# A minibinder for a YcxB-like domain

The starting design is a 69-residue, three-helix minibinder set against a YcxB-like protein domain-containing protein from the Chryseobacterium group.

Target: MEYYFLFLATIFCLYVIYRKATEKNLTMIKSKYLQDKNREIITKYFEKNNFERYRSASNILIYNEENDFSLNPNYQTSRIILLDKDFIYMAVIKENFRLNIPVLTKHIFLKRDLKKLLN

Starting design: MSEEEIAKRFLKLAVKGVAQLMGVESEEAAELSDKYFEKLAKGGLSPEEVLEIGREYVEELEEIKKRNQ

Predicted structure:
């Protein structure tokens, strides 16, 4: 039961990101590398910056902020990366999938950092 | 590339990503992920319909995983 709920929640979360894509919640970055190298670089970036790995597979990385400044899981910020060849799709989400100034700032910084590493 | 095209590519990759997170990597799973991507990309879906489609997808993936064990 808990196992299935985890994957169902993941599908629903990713669907919501898809539906809200026109609200600047989703960015595509073209990399000079291919999928495996991109995954390695992004994983090292997240680990160097002390983000907590929540879920990962070959084409998907989901990292949460460490709970050092969040006492409530509903305030957790997630950084979601999907990989396809030399393309990177990224989203930063918090709680009810609402965009707000702090989330937009985190999105902009992640985009800047990843472009620096991958372009 | 349009925002709509980027979003569709994201959804397609996301559906495949769930299968990979479940540890299901096969040609059968790839065909299943394309089928469920098409179902989710239609539009006009209520939250309840999305959850039902997602449940069906996860259940079919689990069946594939069990057969391959």
């Amino acid at each position: 039961m808990e196992y299935y709920f985890l994957f169902l929640a993941t599908i629903f979360c990713l669907y919501v990101i898809y539906r809200k894509a026109t609200e600047k919640n989703l960015t595509m970055i073209k990399s000079k590398y291919l999928q495996d190298k991109n995954r390695e670089i992004i994983t090292k970036y997240f680990e160097k910056n002390n983000f907590e790995r929540y879920r990962s597979a070959s084409n998907i990385l989901i990292y949460n902020e460490e709970n050092d400044f969040s006492l409530n899981p509903n305030y957790q910020t997630s950084r979601i990366i999907l990989l396809d060849k030399d393309f990177i799709y990224m989203a930063v989400i918090k709680e009810n999938f609402r965009l707000n100034i702090p989330v937009l700032t985190k999105h902009i910084f992640l985009k800047r950092d990843l472009k620096k590493l991958l372009n | 590339m349009s925002e709509e095209e980027i979003a569709k590519r994201f959804l397609k990759l996301a559906v495949k990503g769930v299968a990979q997170l479940m540890g299901v990597e096969s040609e059968e799973a790839a065909e299943l992920s394309d089928k469920y991507f098409e179902k989710l990309a239609k539009g006009g879906l209520s939250p309840e319909e999305v959850l039902e489609i997602g449940r069906e997808y996860v259940e079919e993936l689990e069946e594939i995983k069990k057969r391959n064990q």

Binder helix 1 lies between a target helix and neighboring strands, with F10 among target L14, I17, Y18, L26, L82 and Y89. Helices 2 and 3 cover more of that target helix, from Y4 to Y15.

All structures and effects here are computed predictions and may differ from real binding. Each design is compared with the template, the best design so far. Residues belong to the binder unless assigned to the target.

## F to I at position 10, K to T at position 16

Against the target, this pair is predicted to be strongly unfavorable. No reliable pose emerges. K16 only grazes target N59, so the likelier cause is losing the F10 ring, whose broad hydrophobic surface isoleucine cannot match.

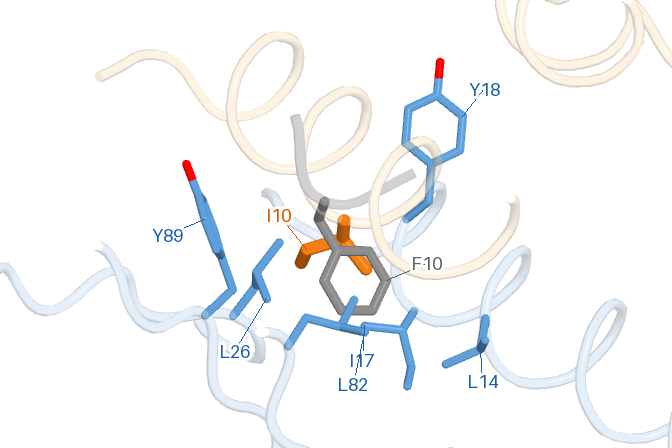
F to I at position 10 on the template's pose, near target L14, I17 and L82, with the old side chain gray, the new orange and target residues blue. Each close-up shows one of several predicted models, with close polar atoms joined by dashes; the discussion ignores those that don't recur across predictions.

## I to R at position 6, A to E at 7, L to N at 11, K to L at 65

Think of this set as a large predicted downgrade. The binder finds no dependable placement. I6 ordinarily packs against target L26, M28 and Y89, and A7 and L11 against target Y18. Charged or polar groups plausibly suit this greasy surface poorly.

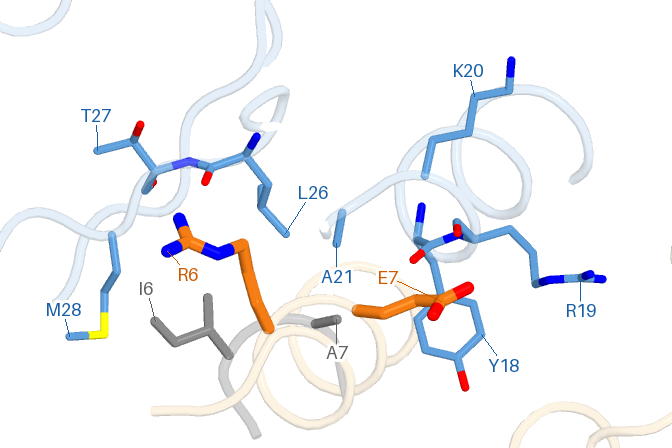
Replacements at 6 and 7 on the template's pose, near target Y18, L26 and M28.

## A to D at position 30, G to A at position 54

The modelled hold on the target is tighter, and this design becomes the template. Position 30 stays outside the interface. A54 rests against target I11, which glycine only brushed; its methyl group may fill a gap, and alanine also favors helices. V58 gains target L8 and E59 hydrogen-bonds to target Y4, while L13 and Q20 each lose a hydrogen bond.

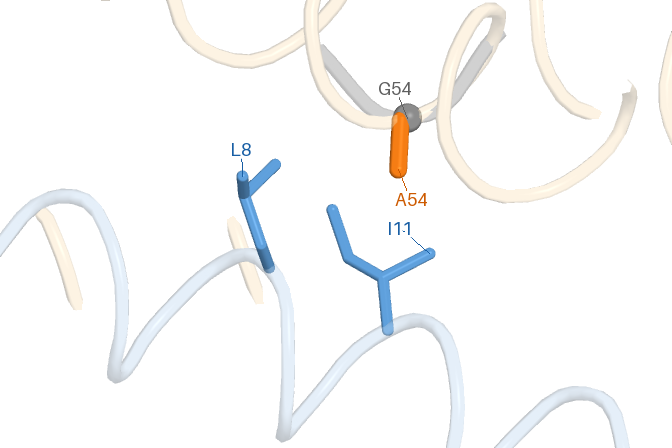
G to A at position 54, beside target L8 and I11.

## R to Y at position 9, A to S at 14, G to F at 17, V to K at 50

This complex is expected to bind far less tightly than the template. Its pose is uncertain. A ring at 17 may crowd target I60, and lysine puts a charge where V50 meets target F12 and Y15.

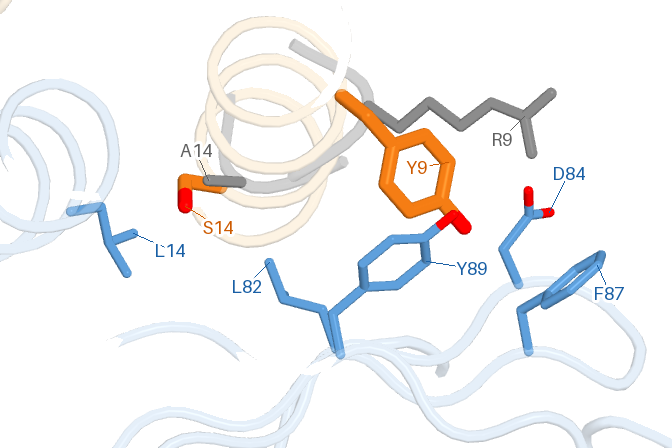
Replacements at 9 and 14 on the template's pose, near target L14 and Y89.

## E to Q at position 3, A to V at position 41

The prediction is strongly favorable, and both replacements enter the template. E3 scarcely reaches target T22, whereas Q3 hydrogen-bonds to the backbone of target T22 and L26 and packs against target T22 and E23. An amide can donate hydrogen bonds and avoids repelling that glutamate, making Q3 the likelier contributor. Position 41 still only skims target Y18.

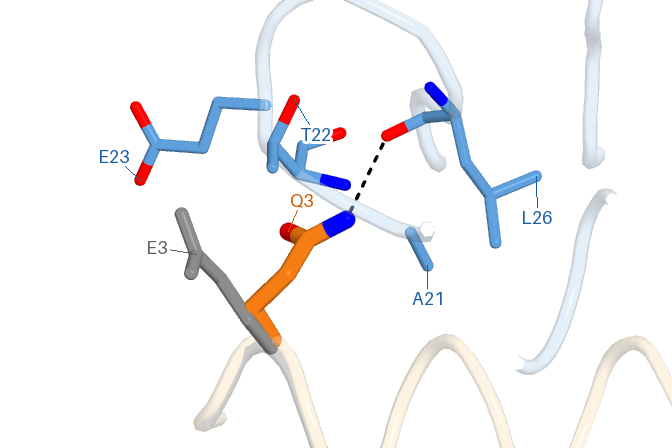
E to Q at position 3, beside target T22, E23 and L26.

## I to V at position 6, P to Q at position 47

Consider this pair roughly neutral for predicted binding; the template stands. V6 keeps target L26, M28 and Y89, and Q47 keeps target F12, so both sites appear to allow some variation.

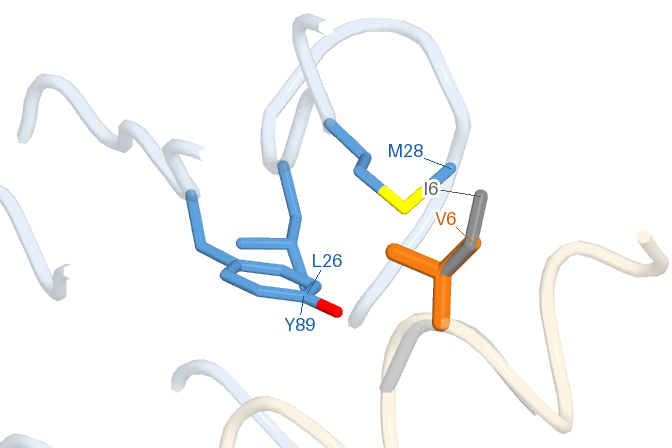
I to V at position 6, beside target L26, M28 and Y89.

## M to K at position 1, E to R at position 25

The computed hold is looser, and neither replacement is kept. K1 still lies against target M28, but R25 loses the glutamate's hydrogen bond to target S58, and Q20 stops packing there. Weaker attachment to that loop may explain the decline.

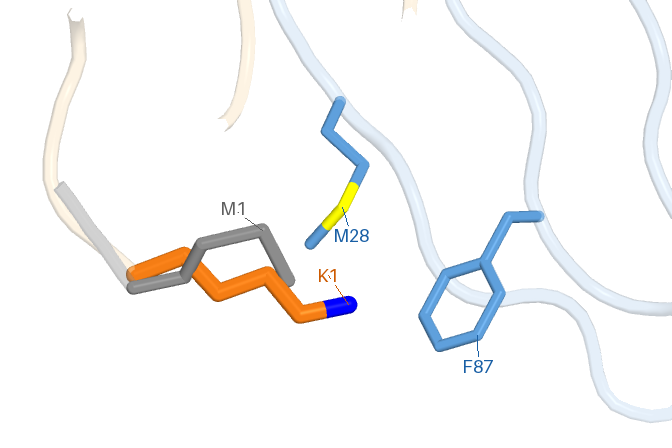
M to K at position 1, near target M28 and F87.

## F to L at position 10, L to F at position 40

Predicted binding falls far below the template's, with no trustworthy pose. Both replacements stay hydrophobic, so shape is the suspect: leucine may underfill the F10 site, or F40 may crowd target Y15.

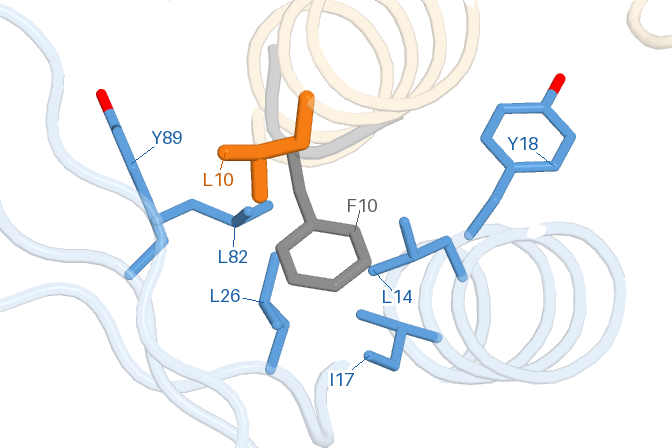
F to L at position 10, near target L14, I17 and L82.

## M to P at position 1, I to V at 6, A to G at 14, V to A at 41

The computed effect is favorable, and this design becomes the template. P1 and V6 preserve their predecessors' contacts. G14 largely withdraws from target L14, which L11 now meets, and the restored A41 makes a backbone hydrogen bond to target Y18. F10 trades target Y89 for target I80 and A91, while L11 loses target Y15 and Q20 a hydrogen bond to target S58. Smaller side chains may let the ring settle deeper, though no single replacement can be credited.

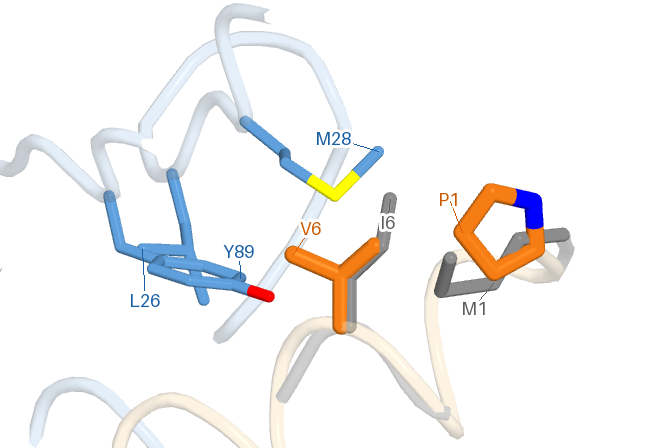
Replacements at 1 and 6, beside target L26, M28 and Y89.

## R to H at position 9, Q to R at 20, L to W at 45, P to L at 47

These four amount to a major predicted downgrade. No clear pose forms. The design risks the Q20 hydrogen bond to the backbone of target N59, and tryptophan may be too bulky where L45 fits against target Y15.

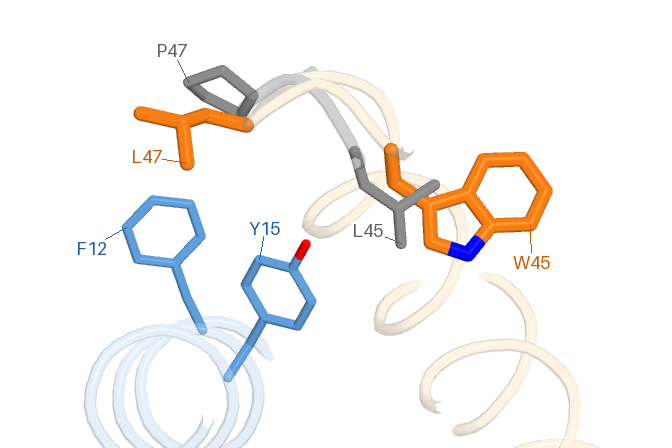
Replacements at 45 and 47 on the template's pose, near target F12 and Y15.

## A to L at position 7, F to N at position 10

The expected hold is much looser, and placement is unreliable. Asparagine offers a small polar group to the hydrophobic pocket that F10 fills, while leucine may crowd target Y18.

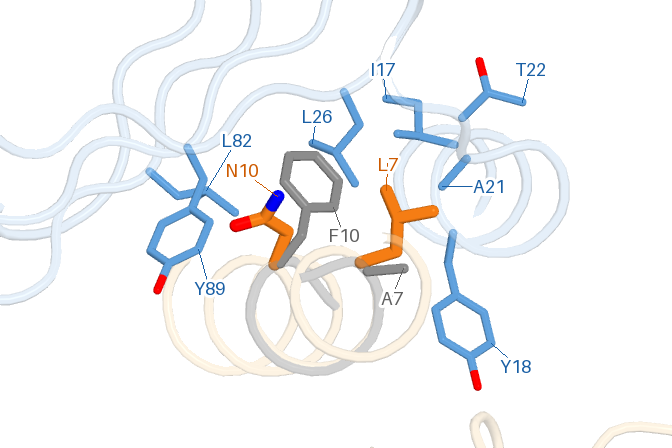
Replacements at 7 and 10 on the template's pose, near target Y18, L26 and L82.

## L to Y at position 45, V to Y at position 50

The modelled complex binds far less tightly than the template. Y45 loses both the packing and the backbone hydrogen bond to target Y15. Y50 keeps that residue but loses target F12. L40 also leaves target Y15, and F10 leaves target I80, suggesting that the larger rings push the surfaces apart.

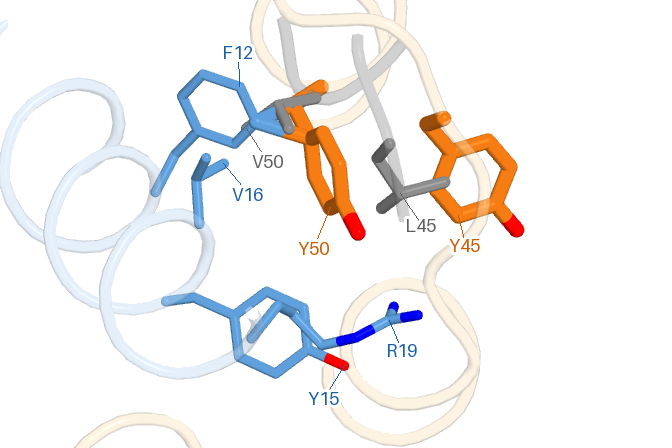
Replacements at 45 and 50, near target F12 and Y15.

## G to Q at position 14, E to D at position 62

This pair is computed to be highly unfavorable, yielding no credible pose. E62 has no lasting target contact, so suspicion falls on glutamine, probably too long and polar for the space by target L14 and L82.

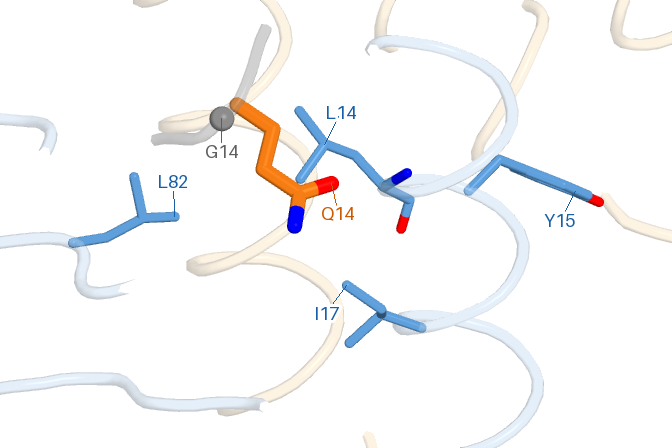
G to Q at position 14, near target L14 and L82.

## F to M at position 10, E to K at position 59

Think of these as a steep predicted downgrade. M10 keeps target L14 and L82 and picks up Y89, but loses target I17, L26, I80 and A91. K59 gives up a faint contact with target Y4. Positions 7 to 9 gain contacts, yet Q3 loses both backbone hydrogen bonds. A flexible chain may hold helix 1 less securely than a ring.

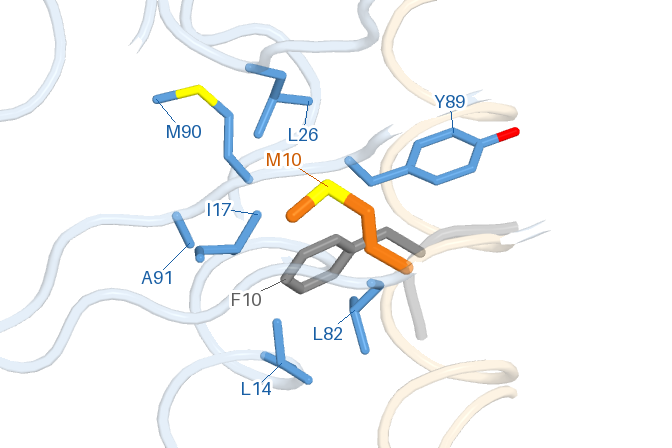
F to M at position 10, near target L14, L82 and Y89.

## R to K at position 9, F to Y at 10, L to F at 11, L to I at 51

The predicted hold loosens greatly despite the conservative chemistry, and the pose is unresolved. Tyrosine may bury an unpaired hydroxyl, or F11 may crowd target L14 and Y18; the replacements cannot be separated.

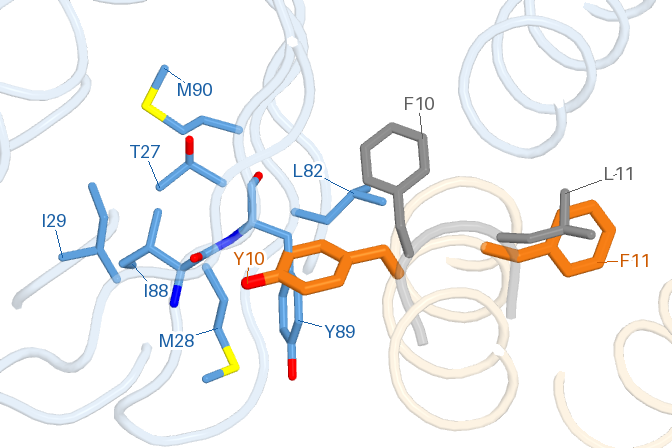
Replacements at 10 and 11 on the template's pose, with target M28, L82 and Y89.

## K to Q at position 16, P to L at position 47

This complex is predicted to bind much less tightly than the template, without a settled pose. K16 only grazes target N59, and P47 rests on target F12, where glutamine was tolerated earlier. These contacts do not explain the loss.

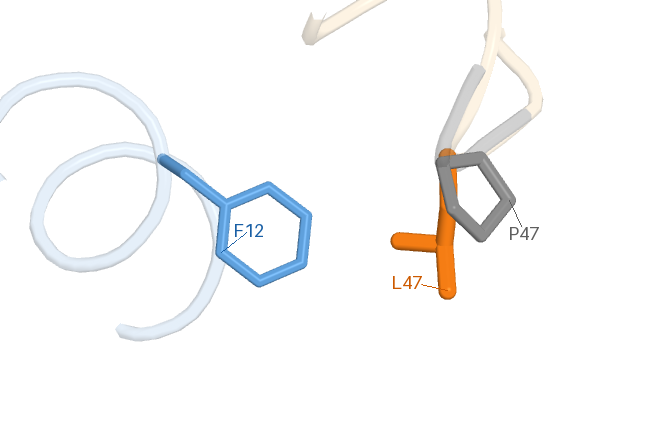
P to L at position 47, beside target F12.

## A to L at position 7, R to P at position 55

The modelled effect is sharply unfavorable. L7 loses alanine's contact with target Y18, and P55 loses arginine's slight contact with target Y4 and L8. Q3, V6 and V18 also shed contacts. Proline may distort helix 3, and leucine may be too large at 7.

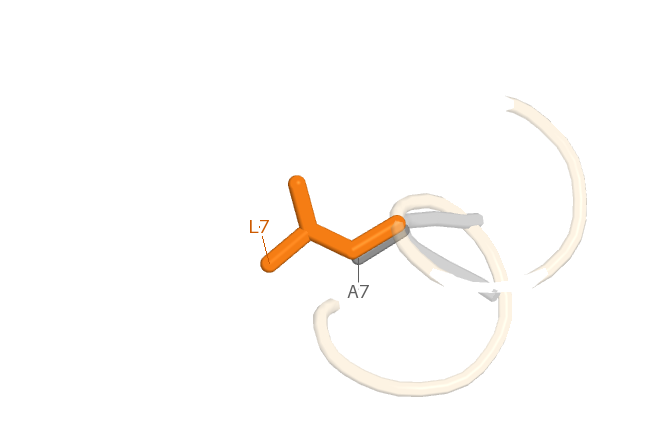
A to L at position 7, with the template laid onto the new pose and no target residue close enough to draw.

## What the target favors

The best design is the last template, carrying P1, Q3, V6, G14, D30 and A54. Its interface is confidently modelled, and its predicted binding far exceeds the starting design's.

Final design: PSQEEVAKRFLKLGVKGVAQLMGVESEEADELSDKYFEKLAKGGLSPEEVLEIAREYVEELEEIKKRNQ

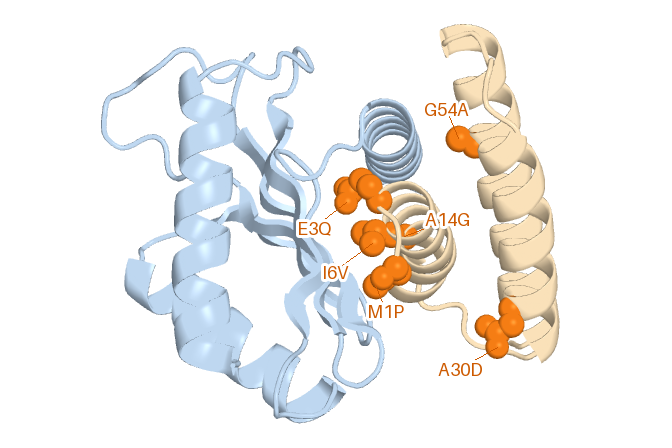
The final complex, with the target pale blue, the binder pale orange and side chains that differ from the start as orange spheres.

The predictions favor phenylalanine at 10, in the pocket formed by target L14, I17, L26, I80, L82 and A91. Every design replacing it fares far worse, although each carries other replacements too. Nearby, they favor an amide at 3 for the target loop's backbone, valine or isoleucine at 6, and very small residues at 7 and 14.

Along the target helix, the favored side chains are aliphatic: L11, L40, L45 and V50 around target L14, Y15 and Y18, and A54 against target L8 and I11. At the other end of helix 1, the best design retains Q20 and L21 against target residues 55 to 60.

The predictions argue against charges on the hydrophobic face, added bulk near target Y15 and Y18, and proline within a helix.